# Reshaping a minibinder for an SMI1/KNR4 family protein

Our target was an SMI1/KNR4 family protein from Micromonosporaceae, possibly a single domain of it. The site spanned strands bearing exposed aromatic and acidic side chains, along with neighbouring loops and helices.

Target sequence: MSYQLSAVVADAALLAEQTGELDHAVLGELRQDFALLPVTPQLVAELTGALPDFSVADRDAEHPFHLVLSPALSEVLARWSRQGPVAYLEAEFFGGVGYQSAAVWLGGTLSWGPRLDTAFDGPRTEWPLNAALVRLGAEPGAWIDPFAELGLHVERSTEGWLAHGRRRLSADYWDELAEEWEDRQSSG

Starting binder, 66 residues: HETPEERRERRFIGVVILVEAKRRIYKIVYGNGLSQDVLKLLLDILVEIMIALFADPDGPDPANYN

Folding the sequences together gives this model.
């Protein structure tokens, strides 16, 4: 069982406004009026003028273990953040091992992070994805953490989120998802 | 008889290997204009190898809420 994500999360209206002219931008719907922007190398090239540098020498860049985040992309996200908080999220899991990395910009500057976790020795609330979502203003609800509450579990990959964002969601989508999770909770 | 510190280091090493291998795969694919199907295949193989080498039943899957 695996999970792989490189994405920007912010208020849906913010992301729609900033990405409306972009060919490689697809927005996935999240709860609480957030949206998820899957970050592909093609989107990075469109936003910054160049593909990410994948060489080993660039692993000393601003964010440890980042795959697609670059100084140029960070500047774009900082600019978007003048309209409200903007998070970059990166996660990989493979058989219970992996990492989370996240950062949040607000008002044109990095306001939190970068944070990396590879050990997960602390509480779930300190996991980088959850901490970043709280910093975006995610409100608690019936789910165990903000990751689940906003629906980041709905797809398990950046490519899955691209396909998700191209689909037309029904008005009942979130109610149906909540019912599925309640059924899961009761099956034990 | 792995200590908590040894487990932490093994997890860290596994992540370093994964990230470096992914960067090399991406460099090969995008540097040579290979298809997205080739990228997906190589990444799927890498993940299967990483699971075989580093699987950790106590590790935190973010989407597992049992």
């Amino acid at each position: 069982m695996s999970y792989q994500l490189s994405a920007v999360v912010a208020d849906a209206a913010l992301l729609a406004e900033q990405t409306g002219e972009l060919d490689h931008a697809v927005l996935g719907e999240l709860r609480q009026d957030f949206a998820l922007l899957p970050v592909t190398p093609q989107l990075v090239a469109e936003l910054t003028g160049a593909l990410p540098d994948f060489s080993v020498a660039d692993r000393d860049a601003e964010h440890p273990f980042h795959l697609v985040l670059s100084p140029a992309l960070s500047e774009v996200l900082a600019r978007w953040s003048r309209q409200g908080p903007v998070a970059y999220l990166e996660a990989e899991f493979f058989g219970g091992v992996g990492y989370q990395s996240a950062a949040v910009w607000l008002g044109g500057t990095l306001s939190w992070g970068p944070r990396l976790d590879t050990a997960f020795d602390g509480p779930r609330t300190e996991w980088p994805l959850n901490a970043a979502l709280v910093r975006l203003g995610a409100e608690p609800g019936a789910w165990i953490d903000p990751f689940a509450e906003l629906g980041l579990h709905v797809e398990r990959s950046t490519e899955g989120w691209l396909a998700h964002g191209r689909r037309r969601l029904s008005a009942d989508y979130w109610d149906e998802l909540a019912e599925e999770w309640e059924d899961r909770q009761s099956s034990g | 008889h792995e200590t908590p510190e040894e487990r932490r280091e093994r997890r860290f090493i596994g992540v370093v290997i994964l990230v470096e291998a992914k960067r090399r795969i991406y460099k090969i694919v995008y540097g040579n204009g290979l298809s997205q199907d080739v990228l997906k295949l190589l990444l799927d193989i890498l993940v299967e190898i990483m699971i075989a080498l580093f699987a950790d039943p106590d590790g935190p899957d973010p989407a597992n809420y049992n």

The binder laid its first helix across the site, touched the target's Phe94 with its second, and reached the target's Phe147 and Trp181 with a trailing loop. All structures and effects here came from calculation, with nothing measured at the bench.

Each mutant was compared with the parent, the best design up to that point. Substitutions always refer to the binder.

## Lys22Tyr and Phe54Leu

Predicted affinity fell with Lys22Tyr and Phe54Leu. In the first helix, Lys22 had formed a salt bridge with the target's Glu92. Tyrosine lay against that glutamate but could not pair with its charge, a plausible cost. Leu54, in the second helix, met the target's Val97, which phenylalanine had only grazed. Neither substitution was kept.

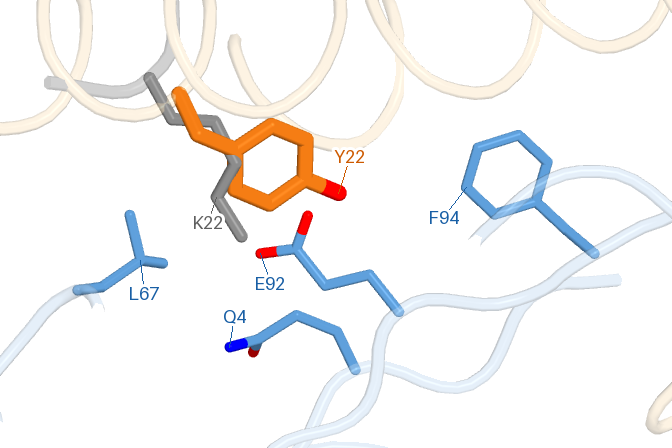
Lys22Tyr near the target's Gln4, Leu67, Glu92 and Phe94, with the old side chain gray, the new one orange and target residues blue. Throughout, dashed lines are the polar contacts of just the one model drawn; a bond that most other predictions lack is treated as absent in the text.

## Phe12Tyr

Phe12Tyr left predicted affinity about the same. This first-helix ring had rested on the target's Phe65 and Thr118, whereas tyrosine merely brushed Thr118. Those contacts seemed dispensable, and the parent stayed.

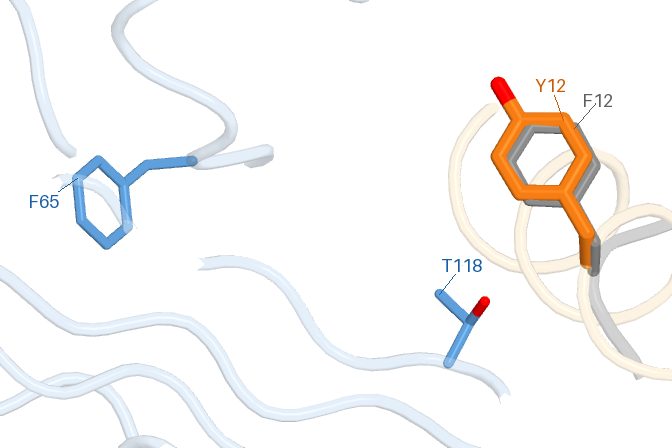
Phe12Tyr with the target's Phe65 and Thr118.

## Glu20Gly and Tyr26Leu

With Glu20Gly and Tyr26Leu, both in the first helix, predicted affinity hardly moved. Glycine gave up a salt bridge to the target's Arg59, and leucine kept the target's Phe54 but lost Pro41 and Leu67. New contacts from the binder's Lys22 and Lys27 may have compensated. The pair was set aside.

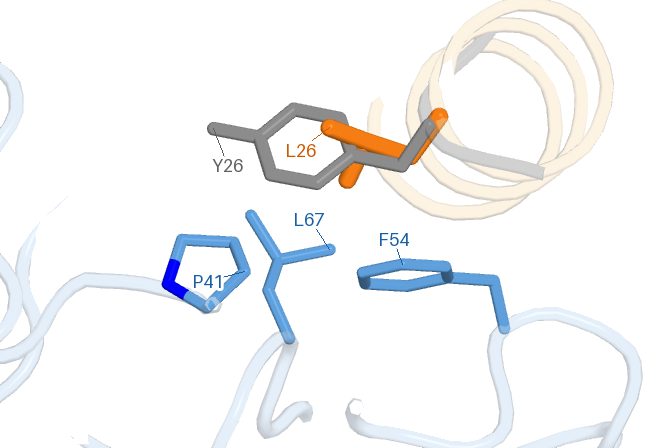
Tyr26Leu beside the target's Pro41, Phe54 and Leu67.

## Glu20Ile

The Glu20Ile mutant was predicted to bind about as tightly as the parent, which remained in place. Isoleucine traded the salt bridge for a glancing contact with the target's Val56, suggesting that the bridge contributed little.

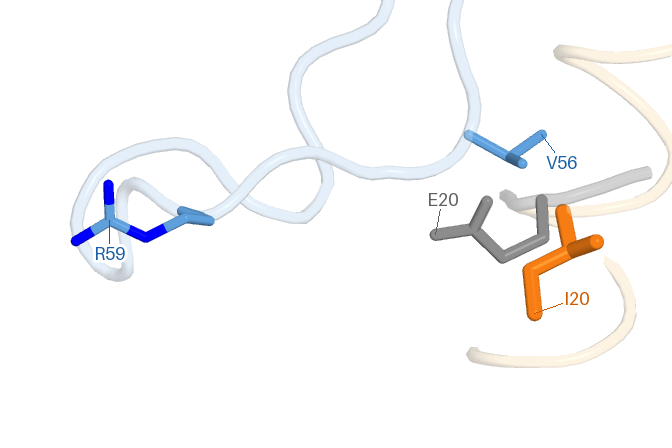
Glu20Ile with the target's Val56 and Arg59.

## Arg8Val and Met50Arg

Arg8Val with Met50Arg was predicted to bind more weakly and was dropped. Early in the first helix, Arg8 had touched the target's Ala119 and paired with Asp121, while valine held no lasting contact. In the second helix, Arg50 gained a salt bridge to the target's Glu92 but put a charge beside Phe94, where greasy methionine had been. Either could have been responsible.

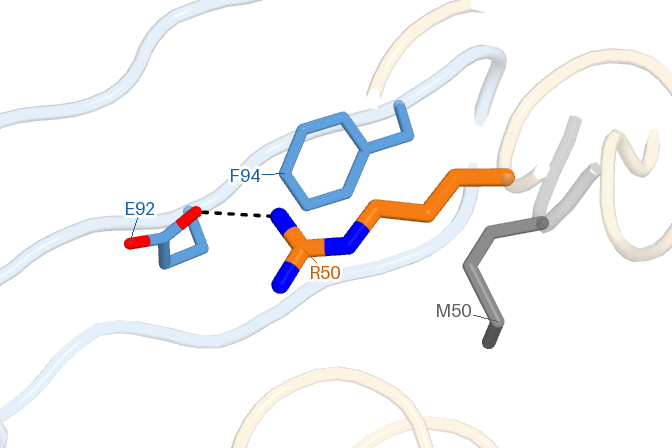
Met50Arg beside the target's Glu92 and Phe94.

## Glu20Arg

Reversing a charge with Glu20Arg made no real difference to predicted affinity. Arginine lost the bridge to the target's Arg59 and only skimmed Asp58. Position 20 appeared indifferent to side-chain chemistry, and glutamate stayed.

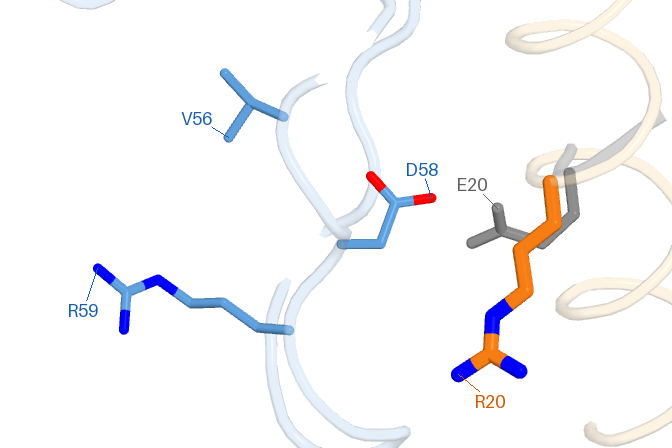
Glu20Arg near the target's Val56, Asp58 and Arg59.

## Leu18Thr

Predicted affinity rose with Leu18Thr, and this mutant became the parent. From the first helix, leucine had pressed on the target's Glu92 and Phe94, whereas threonine touched only Phe94. The binder's Lys22 now lay against Glu92, and its Ala55 met the target's Gly95. Perhaps the helix settled differently, though the contacts did not clearly explain the gain.

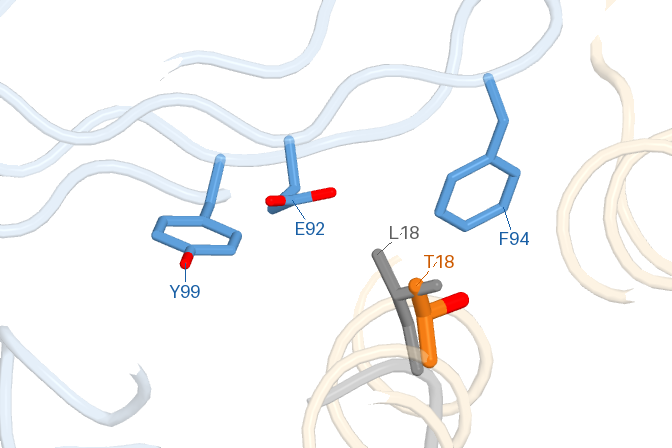
Leu18Thr with the target's Glu92, Phe94 and Tyr99.

## Arg8Gln and Tyr65Phe

Arg8Gln and Tyr65Phe together left predicted affinity roughly level, so neither was adopted. Gln8 lost the salt bridge but, unlike valine, stayed on the target's Ala119 and hydrogen-bonded to the Thr118 backbone. In the binder's loop, phenylalanine exchanged the target's Trp181 for Phe147. Each swap replaced one contact with another, which may explain the tolerance.

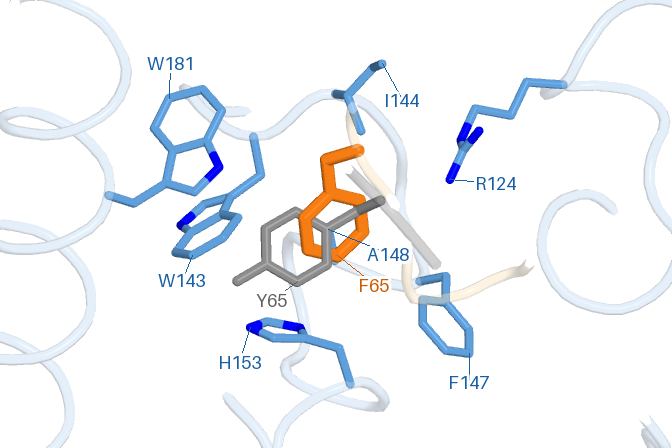
Tyr65Phe among the target's Arg124, Trp143, Ile144, Phe147, Ala148, His153 and Trp181.

## Thr18Phe and Asn64Leu

The mutant carrying Thr18Phe and Asn64Leu was predicted to bind more tightly, and both were carried forward. Phe18 touched the target's Glu92 and Phe94, offering one aromatic ring to another. In the loop, Leu64 kept asparagine's backbone hydrogen bond to the target's Arg124. The ring was an appealing explanation, but it was not tested alone, and threonine's earlier advantage over leucine argued against simple bulk.

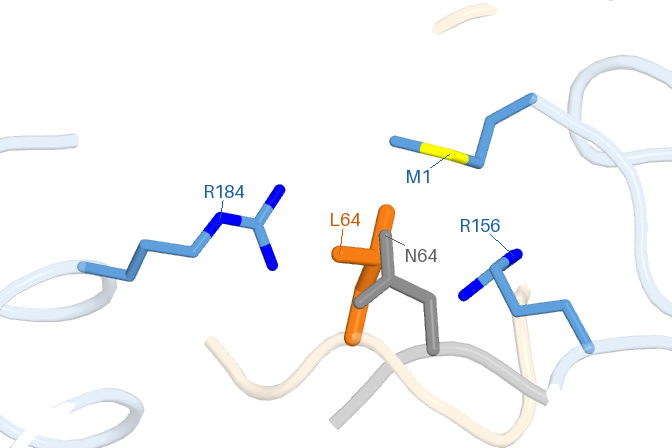
Asn64Leu near the target's Met1, Arg156 and Arg184.

## Arg11Leu and Asp56Glu

Predicted affinity held steady with Arg11Leu and Asp56Glu, and so did the parent. In the first helix, Leu11 stayed on the target's Val97 but lost arginine's hydrogen bond to the Ala119 backbone. In the loop, Glu56 reached Val97 too and kept the bond to the target's Gly95, which joined two backbones and so needed no particular side chain.

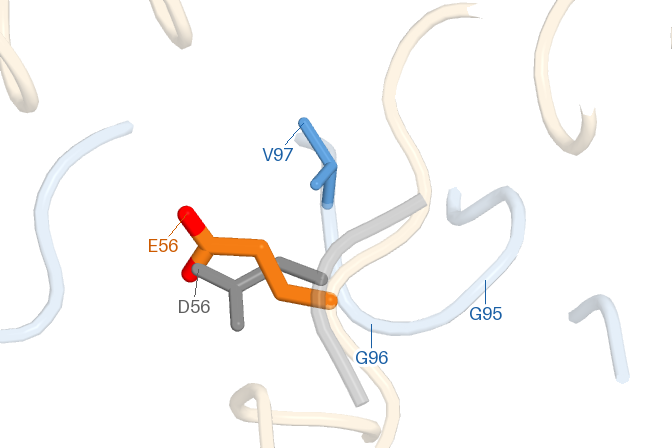
Asp56Glu beside the target's Gly95, Gly96 and Val97.

## Tyr30Phe and Ala63Tyr

Tyr30Phe plus Ala63Tyr lowered predicted affinity and went no further. Without its hydroxyl, first-helix residue 30 lost a hydrogen bond to the target's Gln42. In the loop, alanine had touched the target's His153, while tyrosine reached Tyr3, Phe93, Gln100 and Phe147. Yet the binder's Val15, Val16 and Val19 all left the target's Phe65, so the loop's gains may have come at the helix's expense.

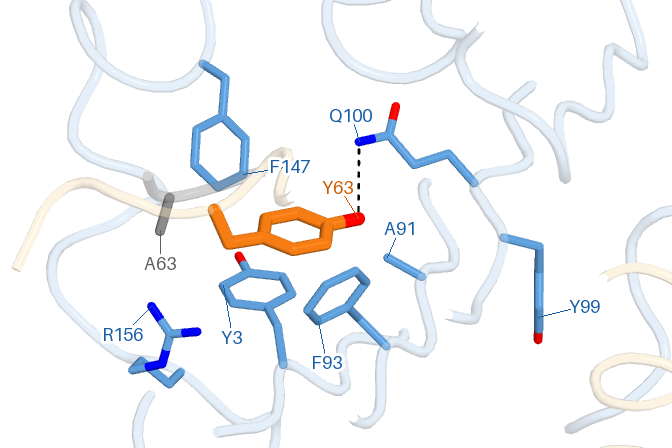
Ala63Tyr among the target's Tyr3, Ala91, Phe93, Tyr99, Gln100, Phe147 and Arg156.

## Ala55Thr and Gly59Arg

Two loop substitutions, Ala55Thr and Gly59Arg, were predicted to weaken binding and were discarded. Threonine sat more loosely on the target's Gly95. Arginine, replacing a nearly uninvolved glycine, bonded to the target's Ala119, Phe120 and Asp121. However, the binder's Pro60 left Phe120, and its Leu64 lost the bond to Arg124. The loop may have needed glycine's flexibility.

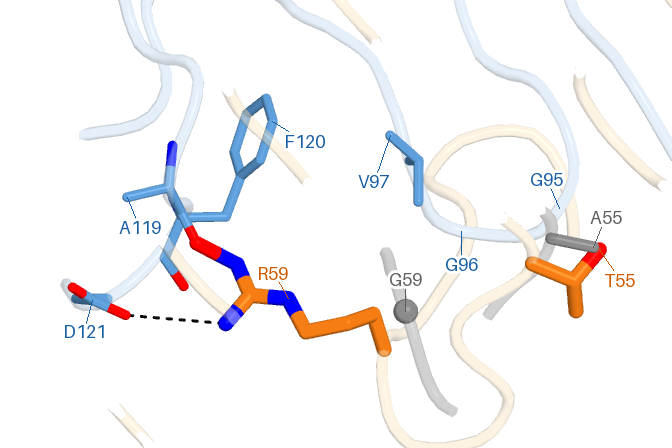
Gly59Arg and Ala55Thr with the target's Gly95, Gly96, Val97, Ala119, Phe120 and Asp121.

## Arg11Glu and Arg23Lys

With Arg11Glu and Arg23Lys in the first helix, predicted affinity rose, giving us a new parent. Glu11, like leucine before it, kept only the target's Val97. Arg23 had touched the target's Ala57 and bonded to the His66 backbone. Lysine instead paired with Asp58, bonded to the Val56 backbone and lay along Leu67. That charge pairing plausibly helped, although the two effects were not separated.

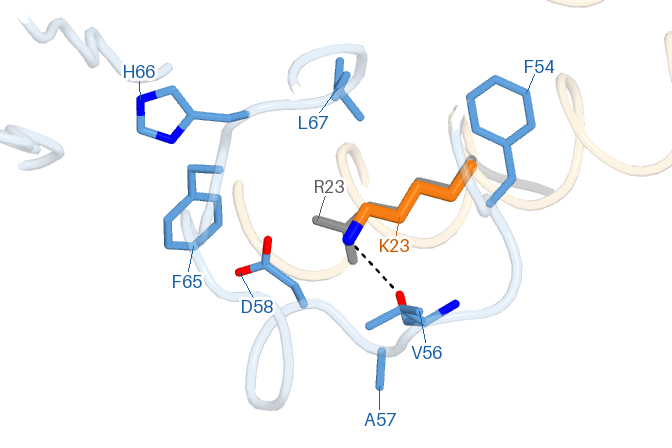
Arg23Lys among the target's Phe54, Val56, Ala57, Asp58, Phe65, His66 and Leu67.

## Tyr30Phe and Ala63Glu

Predicted affinity fell when Tyr30Phe was combined with Ala63Glu, so the parent stood. Phe30 lost the hydrogen bond to the target's Gln42 and the contact with Leu51. Glu63 left the target's His153 and only grazed Arg156 and Arg184, while the binder's Tyr65 let go of Arg124 and Asp145. The missing hydroxyl was again a suspect, but so was the altered loop.

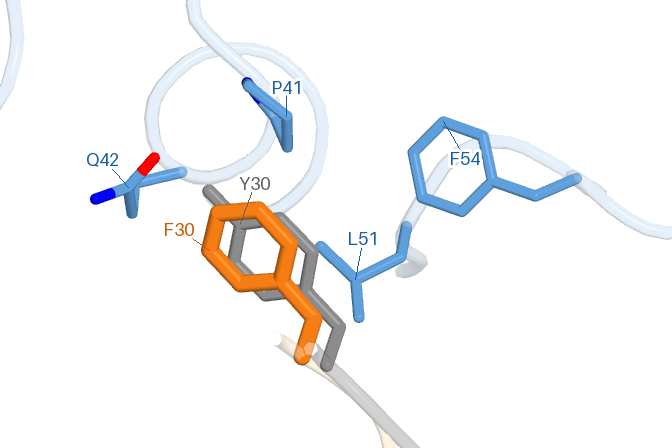
Tyr30Phe beside the target's Pro41, Gln42, Leu51 and Phe54.

## Val19Lys and Lys23His

The Val19Lys and Lys23His mutant was predicted to bind more weakly and was not retained. Val19 had nestled among the target's Asp58, Phe65, Leu67 and Tyr99. Lysine found backbone hydrogen bonds, but it and the binder's Phe12, Val15 and Val16 all lost the target's Phe65. His23 reduced the Asp58 salt bridge to a hydrogen bond. A charge probably suited the hydrophobic patch poorly, though histidine may have shared the cost.

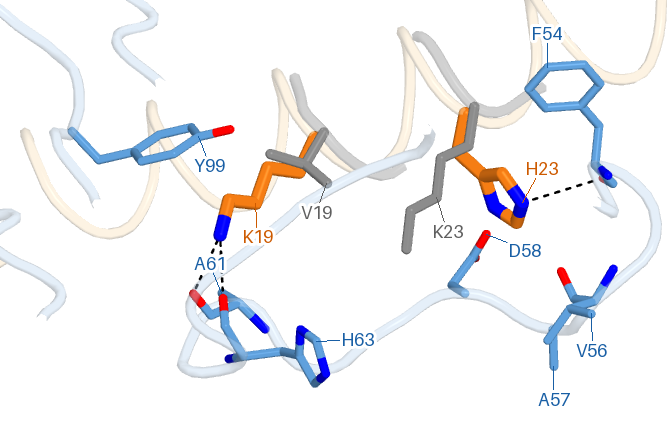
Lys23His and Val19Lys with the target's Phe54, Val56, Ala57, Asp58, Ala61, His63 and Tyr99.

## What this target wanted

The best design carried Arg11Glu, Leu18Phe, Arg23Lys and Asn64Leu. It was predicted to bind far more tightly than the starting binder, with a confidently modelled interface.

Final sequence: HETPEERREREFIGVVIFVEAKKRIYKIVYGNGLSQDVLKLLLDILVEIMIALFADPDGPDPALYN

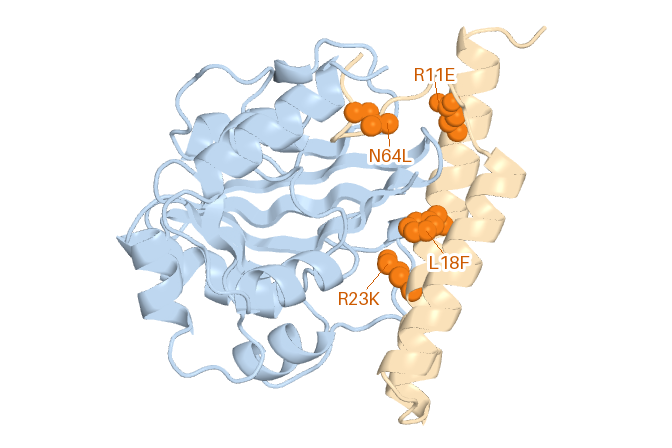
The final complex, with the target pale blue, the binder pale orange and side chains differing from the start as orange spheres.

The predictions favored a hydrophobic first-helix face, with the binder's Val15, Val16 and Val19 covering the target's Phe65. The binder's Phe18, Met50, Ile51 and Phe54 gathered around the target's Phe94, although threonine also served at position 18. Nearby, lysines at binder positions 22 and 23 answered the target's Glu92 and Asp58, and the binder's Tyr30 offered a hydroxyl to Gln42.

In the binder's loop, the favored arrangement kept small residues at 55, 59 and 63, backbone hydrogen bonds from 56, 62 and 64, and an aromatic ring at 65. Positions 11 and 20 tolerated varied chemistry, and position 8 accepted a long polar side chain.

With the caution that these changes came in pairs, the predictions argued against a charge at binder positions 19 or 50, against replacing either lysine or Tyr30, and against larger loop residues that won contacts locally while existing ones were lost.